Designing an antibody Fv against a bacterial pleckstrin homology domain-containing protein

Target sequence: MGALLADEVAERIRSVSRTALGESCRSVTYFTKDDFEQLYLRDDLEKDADLTGFIGHEWRGFRLTQAAYEGTELGKYKYTVRAFENGYLIRVTGDREGVFVTTDPRPLHDFETVADALREVFREDL

Starting Fv: VH: QVQLVQSGAELKKPGASVKLSCKASGYIGKLIYISWVKQATGQGLEWIGEILPYSGKTYYNEKFKGRATLTADKSTSTAYMELRSLRSEDSAVYFCARSDSDPHFDIWGTGTTVTVSS VL: DIQMTQSPSSLSASVGDRVTITCKASDHIYGFLAWYQQKPGQAPRLLISGASSLETGVPSRFSGSGTGKDYTLTISSLQPEDFATYYCQQALIPPLTFGGGTKVEIK

Predicted starting complex, target first:
Amino acid sequence: MGALLADEVAERIRSVSRTALGESCRSVTYFTKDDFEQLYLRDDLEKDADLTGFIGHEWRGFRLTQAAYEGTELGKYKYTVRAFENGYLIRVTGDREGVFVTTDPRPLHDFETVADALREVFREDL
Amino acid sequence: QVQLVQSGAELKKPGASVKLSCKASGYIGKLIYISWVKQATGQGLEWIGEILPYSGKTYYNEKFKGRATLTADKSTSTAYMELRSLRSEDSAVYFCARSDSDPHFDIWGTGTTVTVSS
Amino acid sequence: DIQMTQSPSSLSASVGDRVTITCKASDHIYGFLAWYQQKPGQAPRLLISGASSLETGVPSRFSGSGTGKDYTLTISSLQPEDFATYYCQQALIPPLTFGGGTKVEIK
Repeated sequence: MGALLADEVAERIRSVSRTALGESCRSVTYFTKDDFEQLYLRDDLEKDADLTGFIGHEWRGFRLTQAAYEGTELGKYKYTVRAFENGYLIRVTGDREGVFVTTDPRPLHDFETVADALREVFREDL
Repeated sequence: QVQLVQSGAELKKPGASVKLSCKASGYIGKLIYISWVKQATGQGLEWIGEILPYSGKTYYNEKFKGRATLTADKSTSTAYMELRSLRSEDSAVYFCARSDSDPHFDIWGTGTTVTVSS
Repeated sequence: DIQMTQSPSSLSASVGDRVTITCKASDHIYGFLAWYQQKPGQAPRLLISGASSLETGVPSRFSGSGTGKDYTLTISSLQPEDFATYYCQQALIPPLTFGGGTKVEIK
């Protein structure tokens, strides 16, 4: 599809994110180093909300972080949370792709839940 | 493969401005960056800055910030660099170059020679 | 800013020689290093990205290695078309910076 993903995988990513975050889920964006697709945008948000301000940065941030922390005592990378005044961004990446999810404020443990579910999609479908 | 076609040579006087163009044969994918690189005669390469045409977002080498302005027109797949207040040391070949989010340049334009002389 | 120090600045070699060019970063760049070839009057051509990943269409006689601050481009058996200037570039953090270049000339 105009789609970087098969419809089934896109729906699984969307479903995992929205199940974990409910109505707080703002957007879900899939990306590679040279393209992206916004899989979900909450109805009350303007077109392209939570997209142009973040896209590109999430890949570069991931690659730099992975390289800098490889081999540390904390082990392998799992996910990133970015905290903002009005919400959060959660990013999970595989070898050549990633997803970031934006959300209204939520308890911190919810971010690990959505990140773990997304990582499972990468292991099984990506 | 994508080609970057740059505008023709420019002859300018000190104090003038120049605006260079770089037209791509298509931006496949939305996370493609265009960088600009200076090479004075017989010298090395110096990165000026980059633009992500999809968003218009830019990043500049501090040495050129305030004098260089990068823009892009998505509808024509063209990136631009304007360099103001030209000096003789601005005489150089200026390349545009493409990358994805990994900032190494897999495609380069052929370069535009800018000559600044009185 | 991360400075890239490239050596030698020039060298003379014969067809068939093994050529080694080095590039040292002023700080760790974690393998975010590219090598370019440039012939007179032409734009640079990407040879290697990620320190060691050979770009499509680049002959296998070119190879790259290195970690941390120290990186090497090797041409295993120099060919007539390899006489050019070579540049390294760190791709870790802006401003993106290049080595000073190594001119490889015919002996």

The target site combines a stretch from Thr32 to Phe36, mostly charged loop, with Asp50 and helical residues from Thr52 to Leu64. Binder residues are marked VH or VL and numbered sequentially along each chain; unmarked residues are the target's. Every structure and outcome here is computed, not measured. The starting Fv is the first baseline.

What does VL Phe32→Met do in CDR-L1?

Prediction: Affinity is expected to stay about level, so the baseline stands. Phenylalanine lies against Arg63 and Ala67, while methionine keeps only Arg63, and VH Ile32 picks up Asp34. The aromatic ring appears dispensable.

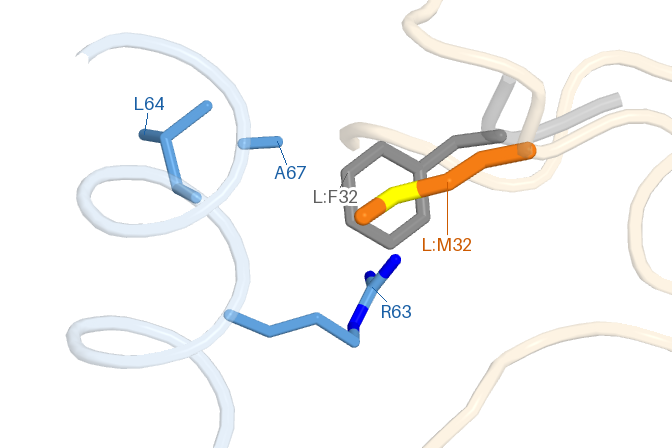
VL Phe32→Met, with the old side chain gray, the new one orange, and target Arg63, Leu64 and Ala67 blue. Dashes in these pictures mark polar contacts in a single prediction; the discussion ignores those that don't recur across predictions.

How does VH Lys30→Gln/VH Asp100→Tyr fare?

Prediction: It is computed to be strongly unfavorable. In the baseline, the CDR-H1 lysine forms a salt bridge with Asp35, and the CDR-H3 aspartate another with Lys33. Neutral replacements cannot keep these charge pairs, a plausible cause, though the variant has no reliable structure and neither change is isolated.

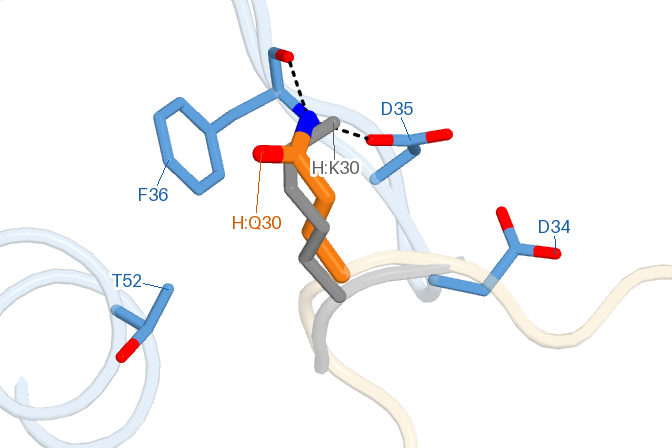
VH Lys30→Gln beside target Asp34, Asp35 and Phe36.

What follows from VH Leu31→Pro in CDR-H1?

Prediction: A large predicted loss. Leucine nestles against Lys33 through Phe36 and Ile55, and its backbone hydrogen-bonds to that of Asp34. The variant's placement is uncertain, but proline, with less reach and no amide hydrogen, could disturb both packing and backbone pairing.

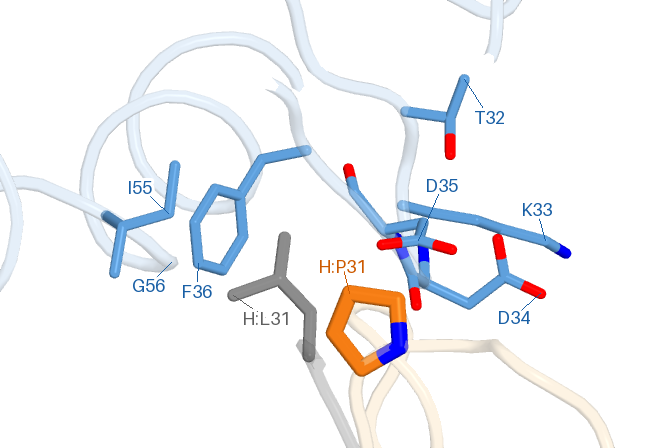
VH Leu31→Pro overlaid on the baseline pose, near target Asp34, Phe36 and Ile55.

What happens with VH Asp102→Leu in CDR-H3?

Prediction: This is expected to reduce affinity sharply. The aspartate pairs with Lys33, which uncharged leucine cannot do. No dependable new contacts emerge, but this lone change suggests that the acid matters even with VH Asp100 still present.

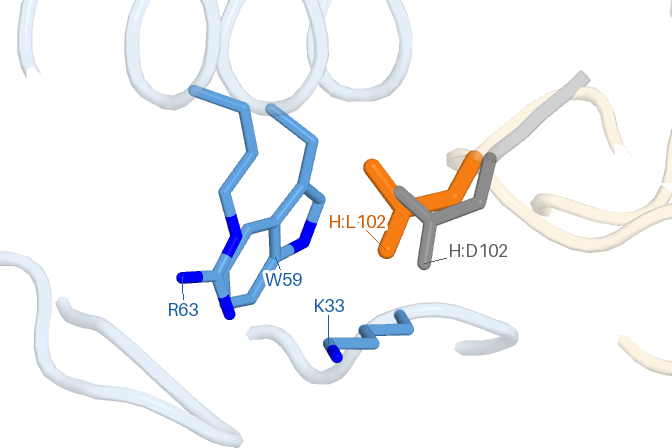
VH Asp102→Leu with target Lys33, Trp59 and Arg63.

How does VH Leu31→Lys/VH Ser55→Tyr compare?

Prediction: The variant is predicted to bind far worse. Lysine brings charge to where leucine met Phe36 and Ile55, and tyrosine adds bulk where the CDR-H2 serine only grazed Thr52. Either might spoil the fit; the modelled complex is too uncertain to say.

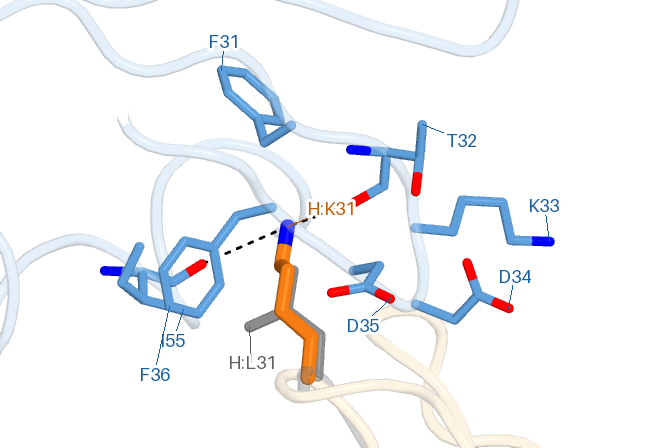
VH Leu31→Lys among target Lys33, Phe36 and Ile55.

What about VH Tyr33→Glu/VH Tyr54→Ile?

Prediction: The pair is predicted to be very harmful. The CDR-H1 tyrosine rests on Arg60, and the CDR-H2 tyrosine on Phe36 and Thr52. Losing their broad rings may cost packing, although the new side chains cannot be placed reliably.

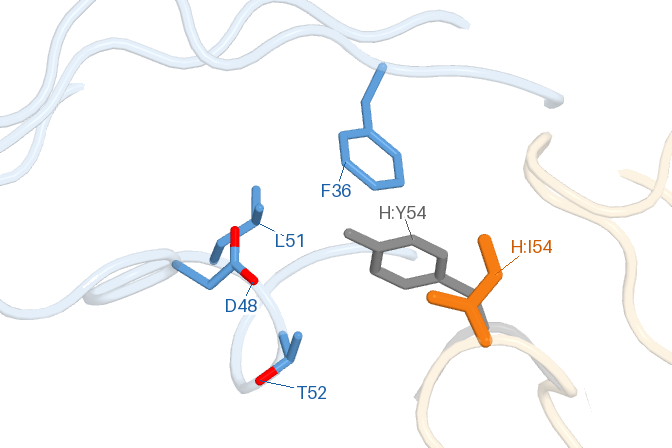
VH Tyr54→Ile overlaid on the baseline pose, near target Phe36 and Thr52.

Does VH Ser101→Asp in CDR-H3 alter binding?

Prediction: It is expected to reduce affinity. Serine sits against Lys33 and Trp59, with hydrogen bonds to the Lys33 backbone and, through its own backbone, to Arg60. The new contacts are unresolved, but a charge may be costly to bury beside tryptophan.

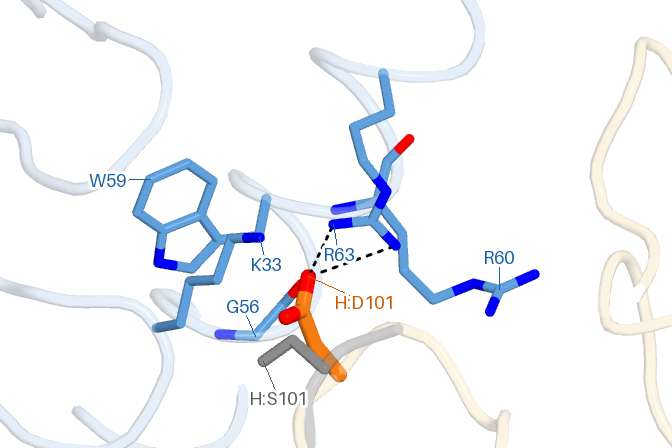
VH Ser101→Asp with target Lys33, Trp59 and Arg60.

Where does VH Leu31→Tyr/VL Tyr30→Phe lead?

Prediction: To a large predicted loss, with no trustworthy bound arrangement. The VL change removes just a hydroxyl from a residue touching Ala67 and Ala68. The VH change puts a bulky ring into leucine's space by Phe36 and Ile55, making crowding there the likelier, though unproven, cause.

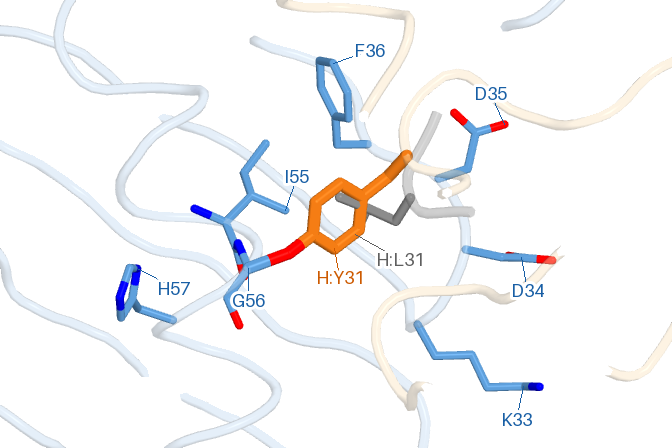
VH Leu31→Tyr near target Asp34, Phe36 and Ile55.

What comes of VH Leu52→Pro/VH Tyr54→Arg in CDR-H2?

Prediction: These changes are computed to be highly unfavorable. Leucine only brushes Ile55, but proline could reshape the loop, while arginine swaps the ring against Phe36 and Thr52 for a flexible, charged chain. Without a credible new structure, both explanations remain open.

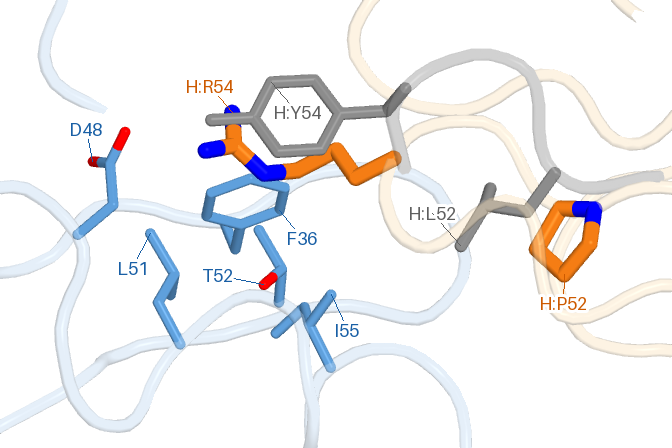
VH Leu52→Pro/VH Tyr54→Arg overlaid on the baseline pose, near target Phe36, Thr52 and Ile55.

How does VH Lys57→Arg/VH Ser101→Leu/VL Ile29→Leu/VL Phe32→Met fare?

Prediction: It is predicted to bind better and becomes the baseline. VH Arg57 trades lysine's hydrogen bond to His57 for a salt bridge with Asp50 and contact with Gly53. VH Leu101 loses serine's side-chain hydrogen bond but keeps the backbone pairing with Lys33, and its nonpolar surface may suit Trp59.

VL Leu29, like its predecessor, makes no lasting contact, and VL Met32 keeps Arg63 while exchanging Ala67 for Leu64. Elsewhere, CDR-H1 gains packing against Asp34, Asp35 and Thr52, though VH Tyr33 leaves Arg60. No single change can claim the credit.

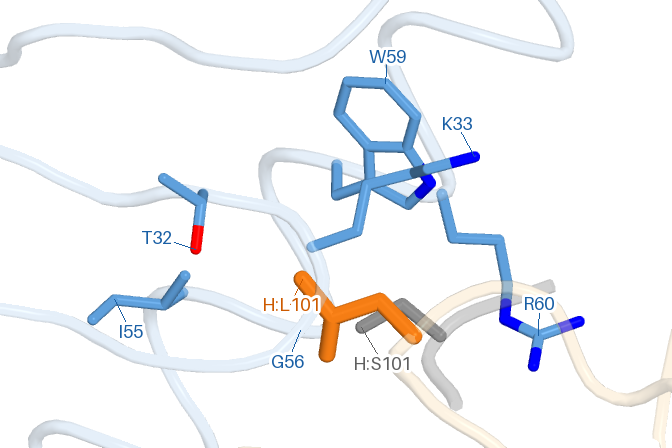
VH Ser101→Leu with target Lys33, Ile55 and Trp59.

What does VH Pro103→Arg do in CDR-H3?

Prediction: It is expected to enhance affinity and is carried forward. Both residues merely skim Arg60, so direct contact does not explain this. Removing proline may let the loops resettle: VH Tyr27 now meets Asp35, VH Leu101 reaches Gly56, and VH Arg57 leaves Gly53 to hydrogen-bond with Thr52. Meanwhile, VH Ser55 loses its bond to Thr52, and VL Tyr30 leaves Ala67.

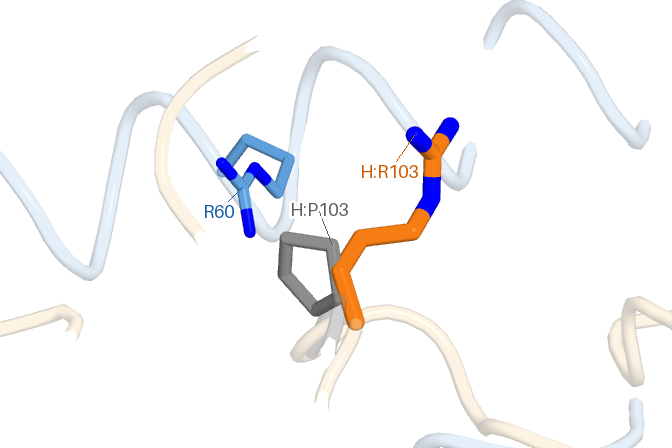
VH Pro103→Arg beside target Arg60.

What about VH Ser55→Thr/VL Pro94→Arg?

Prediction: The pair is predicted to be helpful, and both join the baseline. Threonine, with its extra methyl, settles against Thr52, which serine hardly reached. VL position 94, in CDR-L3, has no stable contact before or after. VH Leu101 adds Ile55, and VH Arg103 leans on Arg60 despite their like charges. Closer packing may outweigh that repulsion, but the changes' separate effects are unknown.

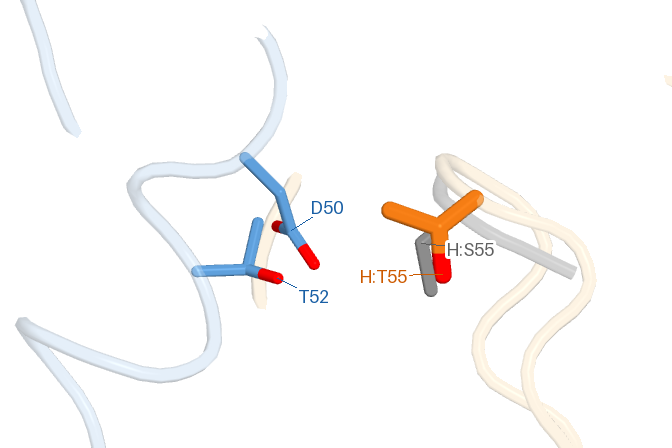
VH Ser55→Thr near target Asp50 and Thr52.

How does VH Tyr27→Asp/VH Ile28→Tyr/VH Asp100→Glu/VH Leu101→Glu compare?

Prediction: It is predicted to bind much worse, and its placement is unclear. An acid replaces the tyrosine hydrogen-bonded to Asp35, inviting repulsion, and a ring replaces the isoleucine grazing Asp34. The glutamates lengthen the acid paired with Lys33 and put charge where leucine met Ile55, Gly56 and Trp59. Any of these could contribute.

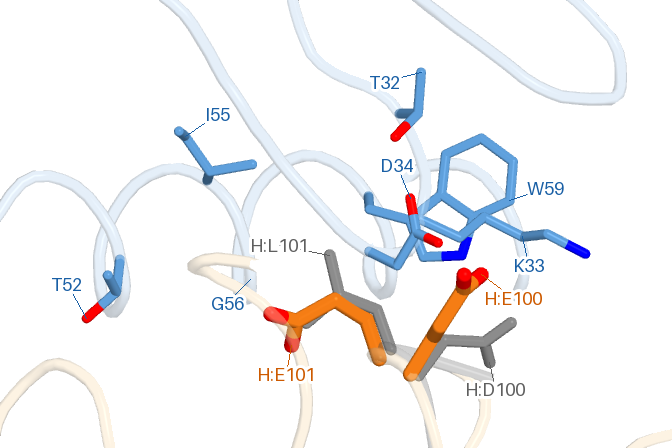
VH Asp100→Glu/VH Leu101→Glu overlaid on the baseline pose, near target Lys33, Asp34 and Trp59.

What happens with VH Ile32→Phe/VH Leu101→Arg?

Prediction: This is computed to be very unfavorable and yields no reliable complex. Phenylalanine may crowd the spot where isoleucine touched Asp34. Arginine, like the acids tried at VH position 101, may be a poor match for the nonpolar patch around Ile55 and Trp59.

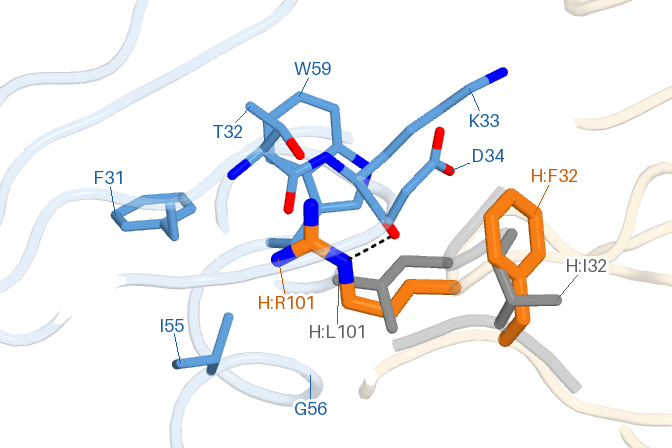
VH Ile32→Phe/VH Leu101→Arg with target Asp34, Ile55 and Trp59.

Does VH His104→Asp in CDR-H3 alter binding?

Prediction: It is predicted to be harmless but brings no clear gain, so histidine stays. Neither side chain engages the target consistently, which probably explains the tolerance.

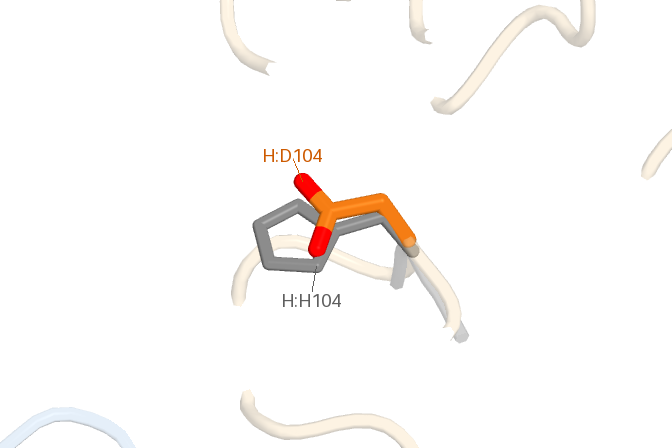
A close-up of VH His104→Asp.

The best design carries VH Ser55→Thr/VH Lys57→Arg/VH Ser101→Leu/VH Pro103→Arg and VL Ile29→Leu/VL Phe32→Met/VL Pro94→Arg. It is predicted to bind far better than the starting Fv, with moderate confidence in the modelled interface.

Final Fv: VH: QVQLVQSGAELKKPGASVKLSCKASGYIGKLIYISWVKQATGQGLEWIGEILPYTGRTYYNEKFKGRATLTADKSTSTAYMELRSLRSEDSAVYFCARSDLDRHFDIWGTGTTVTVSS VL: DIQMTQSPSSLSASVGDRVTITCKASDHLYGMLAWYQQKPGQAPRLLISGASSLETGVPSRFSGSGTGKDYTLTISSLQPEDFATYYCQQALIRPLTFGGGTKVEIK

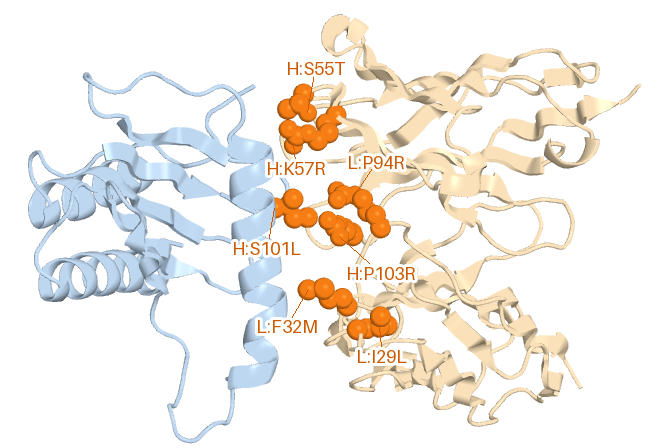
The final complex, with the target pale blue, the binder pale orange and side chains that differ from the start as orange spheres.

The predictions favor a binder that holds Lys33 through Phe36 by backbone hydrogen bonds and complementary charges: VH Lys30 for Asp35, and VH Asp100 and VH Asp102 for Lys33, with the latter aspartate also reaching Arg63. They favor leucine at VH positions 31 and 101, and tyrosine at VH 54 against Phe36. VH Thr55 on Thr52 and VH Arg57 at Asp50 extend the interface, though, like VH Leu101, they are supported only in combinations. Arginine outperforms proline at VH 103, perhaps indirectly, while VL 32 and VH 104 show some tolerance.

The predictions disfavor proline at VH 31 and losing the acid at VH 102. Largely on the evidence of combined changes, they also argue against neutralizing VH 30 and VH 100, adding bulk or charge at VH 31, removing the ring at VH 54, and placing either charge at VH 101.